Scientist: The site on this oxidoreductase-like protein from Lasiosphaeriaceae mixes aromatic rings with charged side chains, across helices and a loop. How does a nanobody cover the rings while accommodating the charges?

The target is: MGLLGFFGQSEADKRATEIRTGTVAPKRAERQRCWEARDGFFACLDAHEIIDPVKDEKAAGRACAKENVKFEQDCAREWVTYFKKWRVQDIRKRARLEALQAQGATKMDVNSDFAARR

The starting nanobody is: QVQLVESGGGLVQPRGSLRLSCAASGFTSSPGLVSWYRQAPGKEREMVSTIMGGFDGTNYSDSVKGRFTISRDNAKNTVYLHMNSLKPEDTAVYYCNADYGPDGPWGQGTQVTVSS

Folding the sequences together gives this model.
């Protein structure tokens, strides 16, 4: 470990804190890292069948701690909160759409019989 | 092809008020999270306030709590920042940003100047 490596890590930690707390706005590359870190955390949650990492914080912490730490370091705090909530709604929305599609296909078969008797 | 357009800035006396608008245009959906940032001369762009679409949730930096209010008009696809009790230290270019990805647009911003 070189001296520059040590100082570089400290400066990166300061920058991450400034982004997380809103002291500075993230630049384009930092925003890209935020989105990538989110995707890594969500992929980990998916692999462990965890839908809501806030309600299931202990399970998420046991299975996906590294990914969550990186996500929380690379993103502004408000974006972390938003993306965690968004995940739950997105999963529920997709499940509901799939159920409606299956129900619609079944209902269209019944409606085809109904339309025929018209 | 989402665009965000900030407007409503101007010159105002101390303790005055302004309303900024962030209008989103694009073809698919309203942005889920909209944030206001500001950049004062010689400083980096800092977060001012956020509002979540589809959830009840607003947040404010400590420097503006109690003076600024963020709100959303879903019919117009517009987010507002109501700024009250303005101070000279609120002088900045104000920008909005949304959850359209890391390449999401920043507009030219809108200048707010509070005379000293």
């Amino acid at each position: 470990m070189g001296l520059l490596g040590f100082f570089g890590q400290s400066e990166a930690d300061k920058r991450a804190t400034e982004i997380r707390t809103g002291t500075v706005a993230p630049k384009r590359a930092e925003r890209q890292r935020c989105w990538e870190a989110r995707d890594g955390f969500f992929a980990c949650l998916d692999a462990h069948e965890i839908i809501d990492p806030v309600k299931d914080e202990k399970a998420a912490g046991r299975a996906c701690a590294k990914e969550n730490v990186k996500f929380e370091q690379d993103c502004a705090r408000e974006w972390v909160t938003y993306f965690k909530k968004w995940r739950v709604q997105d999963i529920r929305k997709r499940a509901r759409l799939e159920a409606l599609q299956a129900q619609g296909a079944t209902k269209m078969d019944v409606n085809s019989d109904f339309a025929a008797r018209r | 092809q989402v665009q965000l357009v900030e407007s409503g800035g101007g010159l105002v006396q101390p303790r005055g008020s302004l309303r900024l608008s962030c209008a989103a245009s694009g073809f698919t959906s309203s942005p889920g999270l909209v944030s206001w940032y500001r950049q004062a001369p010689g400083k980096e762009r800092e977060m001012v306030s956020t509002i979540m679409g589809g959830f009840d949730g607003t947040n404010y930096s400590d420097s503006v709590k109690g003076r600024f209010t963020i709100s959303r008009d879903n019919a117009k696809n517009t987010v507002y920042l109501h700024m009250n009790s303005l101070k000279p230290e609120d002088t900045a270019v104000y920008y909005c940003n949304a959850d359209y990805g890391p390449d999401g647009p920043w507009g030219q911003g809108t200048q707010v100047t509070v005379s000293s």

Colleague: We can compare each mutant with the reference, the best design so far. All structures and binding effects here are predictions rather than measurements. Numbering runs sequentially along each chain, without an antibody scheme.

Scientist: What does G32S/G54D do to the binder?

Colleague: G32 in CDR1 grazes target Y82, and G54 in CDR2 grazes target Q89. The mutant scores far below the start and cannot be placed reliably. Either loop may need glycine's flexibility, but the effects are inseparable.

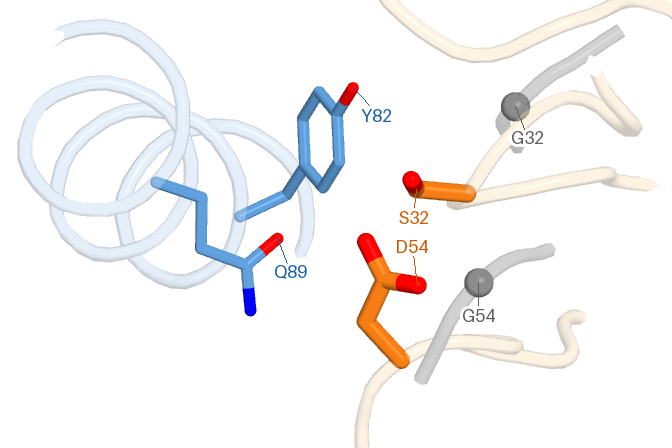
G32S/G54D near target Y82 and Q89, with old side chains gray, new ones orange and target residues blue. Throughout, dashed lines are the polar contacts of just the one model drawn; a bond that most other predictions lack is treated as absent in the text.

Scientist: And F55I/G101D?

Colleague: F55 in CDR2 lies against target Y82, K85 and Q89, while the backbone of CDR3's G101 hydrogen-bonds to target R31. This comes out far behind, with no dependable placement. Losing the ring or constraining the glycine position could be responsible.

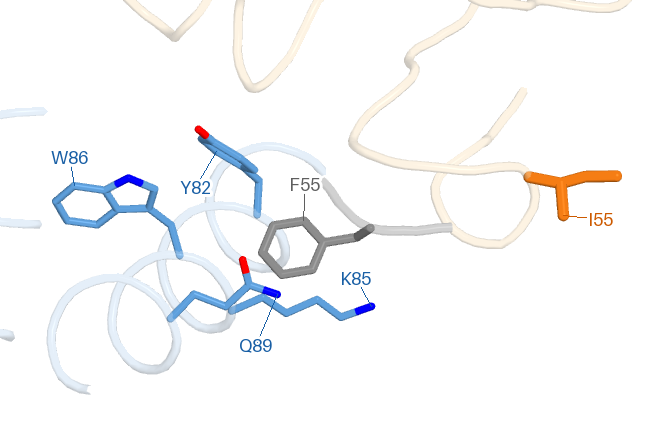
F55I laid onto the earlier pose, with target Y82, K85, W86 and Q89.

Scientist: What about L33G/N97T?

Colleague: L33 in CDR1 rests on target W79 and Y82, and N97 in CDR3 hydrogen-bonds to target R31. The pair scores far below the reference. Its geometry is uncertain, though removing leucine plausibly uncovers the aromatic patch.

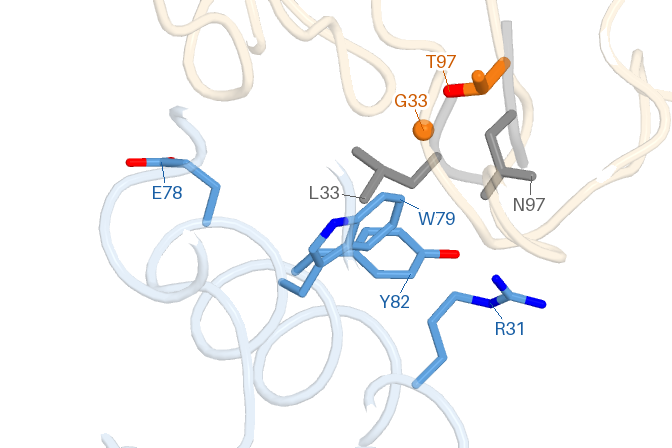
L33G/N97T with target R31, E78, W79 and Y82.

Scientist: How does G53I/D99F fare?

Colleague: G53 in CDR2 has no consistent partner; D99 in CDR3 touches target W79 and hydrogen-bonds to Y82. The mutant comes out far ahead in the prediction and becomes the reference. F99 nestles against target P26, R31 and W79, while I53 finds no lasting contact. A ring probably suits this nook better than a carboxylate, although I53 may contribute indirectly.

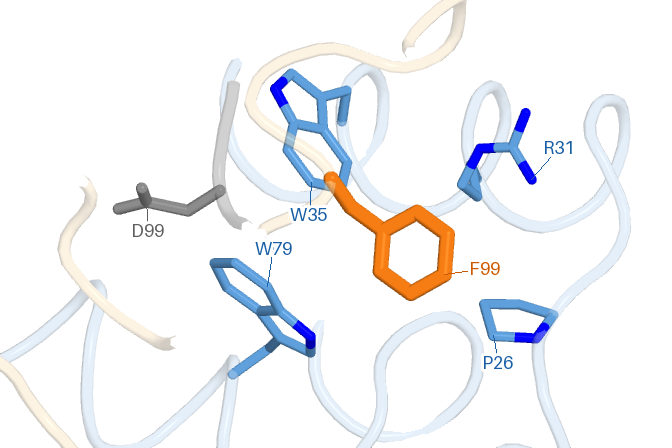
D99F with target P26, R31, W35 and W79, the old binder laid onto the new pose.

Scientist: From there, what does D103A do?

Colleague: D103 in CDR3 forms a salt bridge with target R28. Alanine scores below the reference. It has no stable partner, and the binder shifts, separating its F99 from target W79. The charge pair likely helps position the loop.

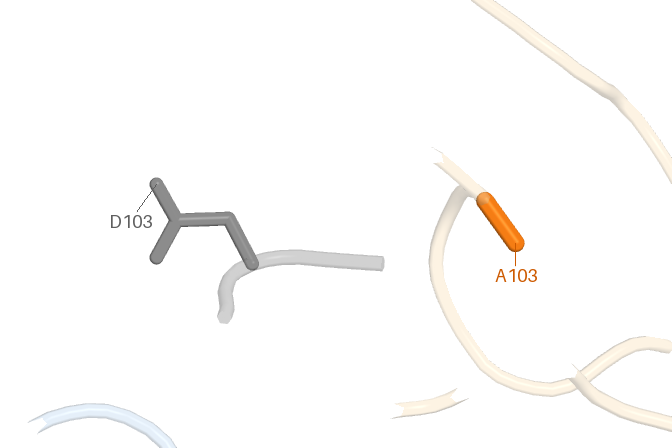
D103A, with the old binder laid onto the new pose.

Scientist: And G104S?

Colleague: G104 in CDR3 only brushes target R31. Serine scores above the reference and is carried forward. It brushes R31 just as lightly, so the contacts don't explain the gain.

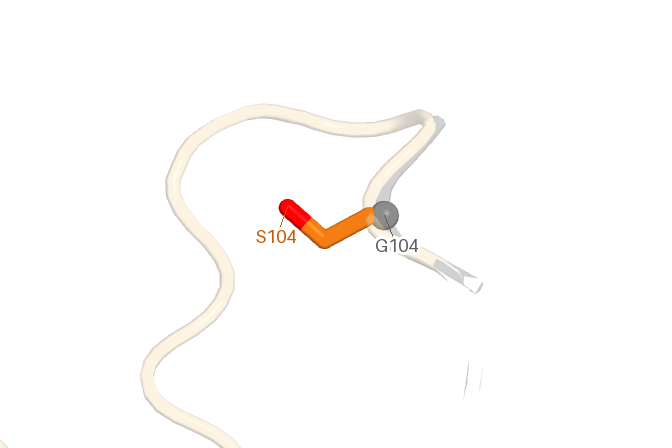
G104S, with no target residue close enough to draw.

Scientist: What happens with G101W/P102Y?

Colleague: G101 now skims target R31 and W35. Its neighbour P102 fits against target R31, Q32 and W35, with a backbone hydrogen bond to R31. The prediction puts this far behind. W101 reaches target R38, F42, F83 and W86, but Y102 hardly engages and the binder's D103 loses its salt bridge. The bulky rings apparently displace more useful interactions.

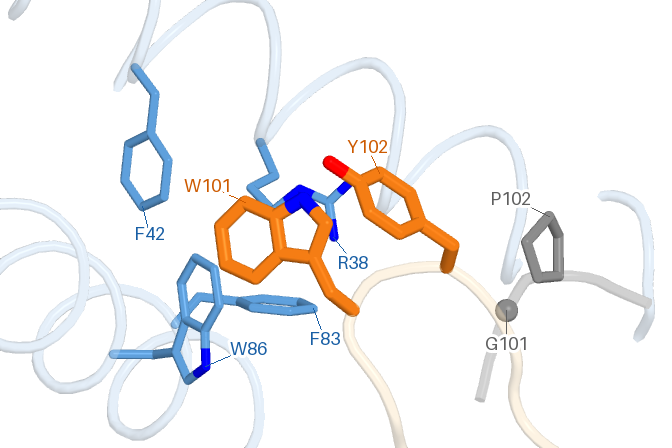
G101W/P102Y with target R38, F42, F83 and W86, the old binder laid onto the new pose.

Scientist: How about L33A/G101T?

Colleague: L33 here contacts target E78, W79 and Y82, while G101 skims R31 and W35. The mutant scores far below the reference. A33 keeps the aromatic partners but loses E78, and T101 only grazes W35. Alanine may fill too little space, or threonine may strain CDR3.

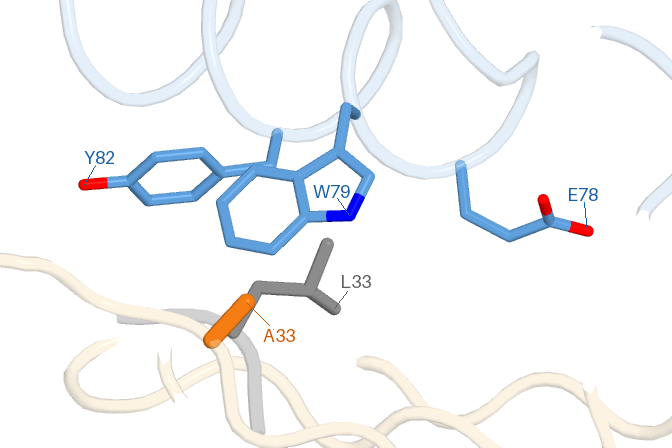
L33A with target E78, W79 and Y82.

Scientist: And G32A/L33I?

Colleague: G32 lightly touches target Y82, beside L33 on E78, W79 and Y82. This comes out about level, so the reference stays. I33 keeps those partners and A32's backbone hydrogen-bonds to Y82, but binder N59 loses target E78. Isoleucine seems tolerated, with gains and losses perhaps cancelling.

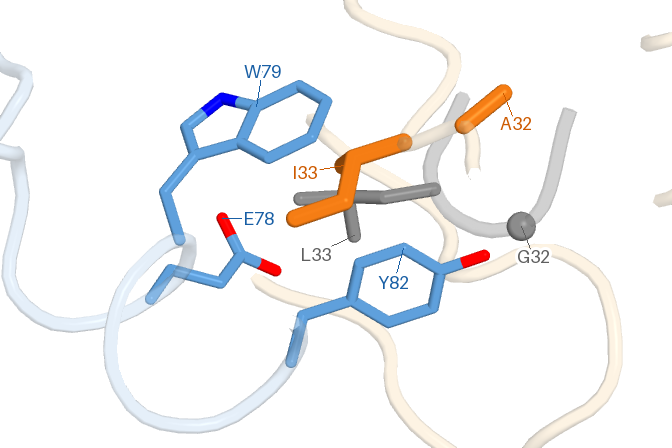
G32A/L33I with target E78, W79 and Y82.

Scientist: What does G32S/F99E give?

Colleague: G32 grazes target Y82, and F99 lies against target P26, R31 and W79. The mutant scores below the reference. S32 hydrogen-bonds to Y82, but E99 retains only W79. The new bond probably cannot repay swapping a ring for a charge.

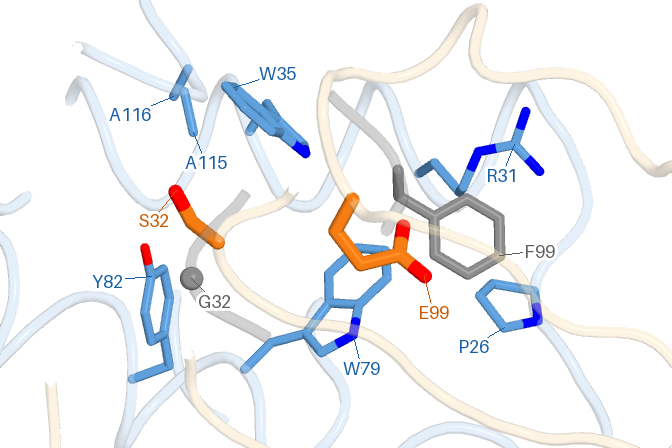
G32S/F99E with target residues including P26, R31, W79 and Y82.

Scientist: What about L33F alone?

Colleague: It replaces the leucine against target E78, W79 and Y82, and comes out far behind. F33 contacts W79, Y82 and F83, while the binder's framework M47 loses its backbone bond to target T23. The ring is probably too large or wrongly shaped, despite being hydrophobic.

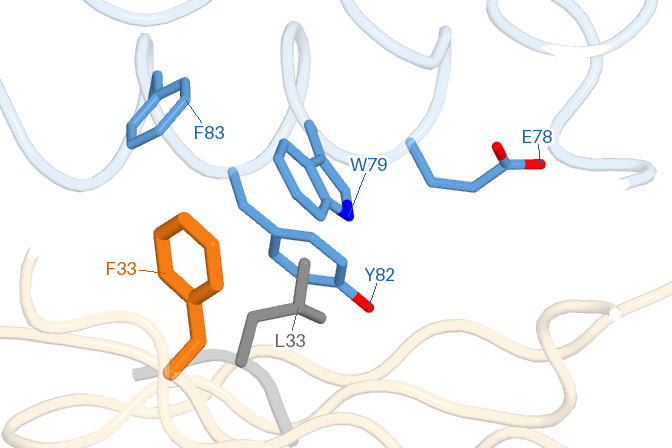
L33F with target E78, W79, Y82 and F83.

Scientist: And L33F/F99A?

Colleague: Both original residues touch target W79, with F99 also covering P26 and R31. The pair scores far below the reference. F33 meets W79 and Y82, and A99 only W79. Shrinking a nearby side chain evidently doesn't rescue F33.

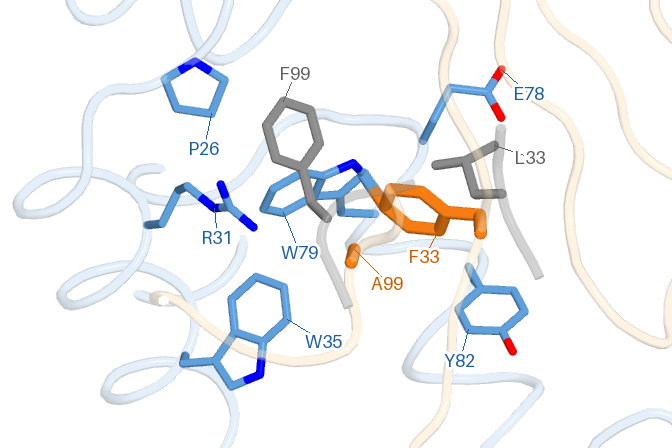
L33F/F99A with target P26, R31, W35, E78, W79 and Y82.

Scientist: How does L33F/M52F compare?

Colleague: M52 in CDR2 lies along target T81, Y82 and K85, sharing Y82 with the binder's L33. This mutant also falls far behind. F33 touches W79 and Y82, while F52 trades T81 and K85 for E78. Since L33F alone does comparable damage, M52F's own effect is unclear.

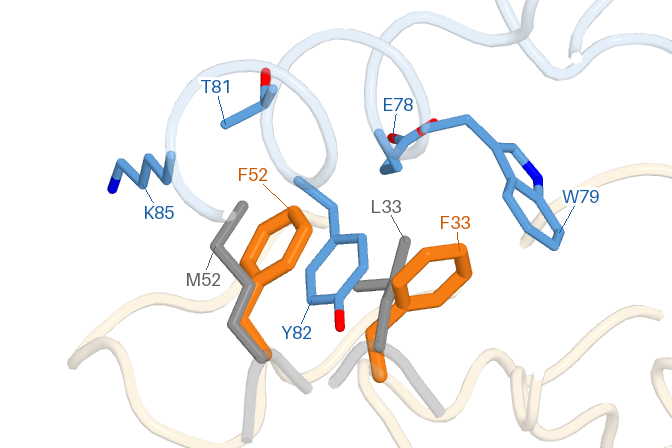
L33F/M52F with target E78, W79, T81, Y82 and K85.

Scientist: And L33F/F99D?

Colleague: That changes the same pair beside target W79, restoring the starting aspartate at 99. It scores far below the reference. F33 reaches target F83, and D99 forms a salt bridge with target R31 but misses P26. That bridge seemingly cannot offset the ring added at 33 and removed at 99.

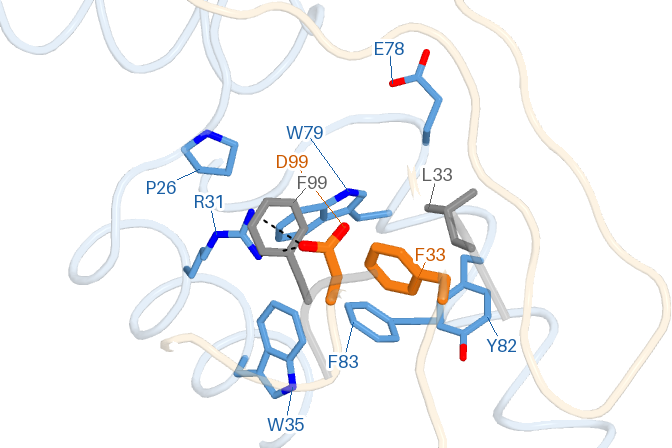
L33F/F99D with target residues including P26, R31, W79, Y82 and F83.

Scientist: What does T28I/G32F do?

Colleague: In CDR1, T28 has no regular target contact and G32 just brushes target Y82. The mutant comes out ahead and becomes the reference. I28 remains unengaged, F32's backbone hydrogen-bonds to Y82, and binder P31 settles against target W86 and Q89. A reshaped loop may explain it, but G32A/L33I makes similar contacts without a gain, and neither substitution is tested alone.

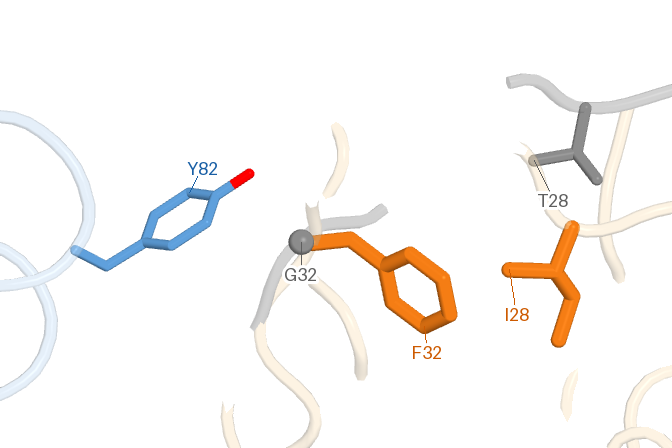
T28I/G32F with target Y82.

Scientist: How about N59K/P102D?

Colleague: N59 in CDR2 hydrogen-bonds to target E78, and P102 sits against target R31, Q32 and W35. This scores far below the reference, with no trustworthy placement. The new charges look complementary, but may not replace proline's shape or asparagine's hydrogen bond.

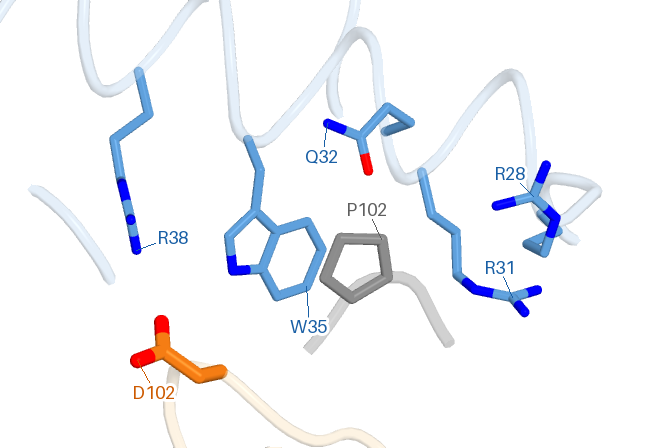
P102D laid onto the earlier pose, with target R28, R31, Q32, W35 and R38.

Scientist: And P31I?

Colleague: P31 in CDR1 touches target W86 and Q89, and its backbone hydrogen-bonds to Y82. Isoleucine comes out behind. It keeps those interactions, so contacts give no explanation; proline's rigidity may matter.

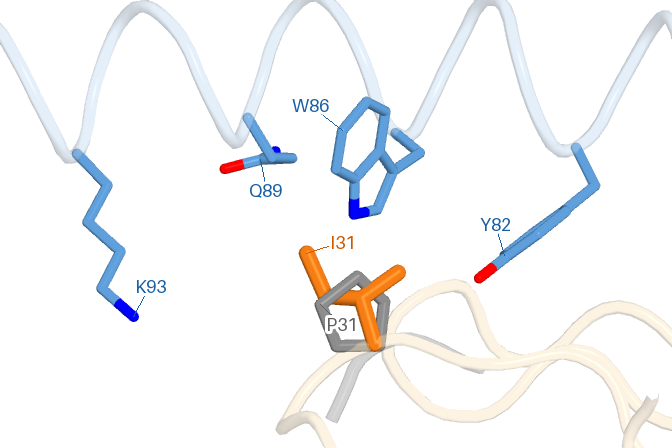
P31I with target Y82, W86, Q89 and K93.

Scientist: Which design is best overall?

Colleague: The one carrying T28I/G32F/G53I/D99F/G104S, which scores far above the start and has a confidently predicted interface.

Its sequence is: QVQLVESGGGLVQPRGSLRLSCAASGFISSPFLVSWYRQAPGKEREMVSTIMIGFDGTNYSDSVKGRFTISRDNAKNTVYLHMNSLKPEDTAVYYCNAFYGPDSPWGQGTQVTVSS

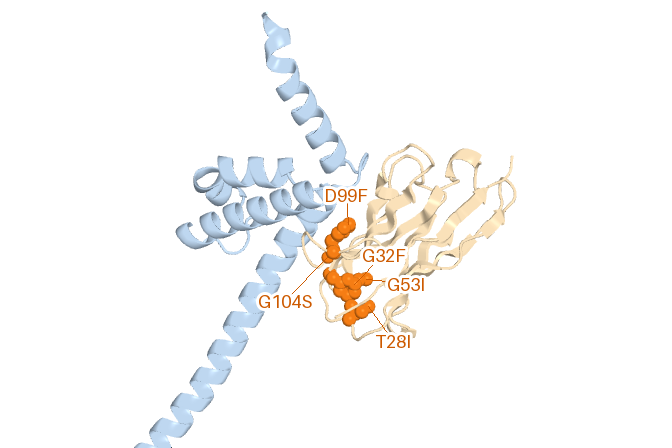
The final complex, target pale blue and binder pale orange, with side chains that differ from the start as orange spheres.

Scientist: So what does this target want from a binder?

Colleague: The predictions favor closely fitted hydrophobic cover for its aromatic residues. That means a medium aliphatic side chain at binder position 33 against target W79 and Y82, and phenylalanine at 99 against target R31 and W79. Binder M52 and F55 cover target Y82 and K85. Prolines at binder 31 and 102 meet target W86 and W35 respectively, while CDR1's backbone hydrogen-bonds to Y82.

Around that core, the favored design keeps polar partners: binder D103 with target R28, binder N59 with target E78, and framework E44 with target R15. Framework R45 and M47 bond to the target loop's backbone, though no mutant alters these framework residues. Serine is favored over glycine at 104, for unclear reasons.

The predictions argue against phenylalanine at 33, isoleucine at 31 and removing the charge at 103. From paired substitutions, they also caution against tiny residues at 33, acids at 99 and replacing G101 or P102. New contacts alone are a poor guide when they displace existing ones.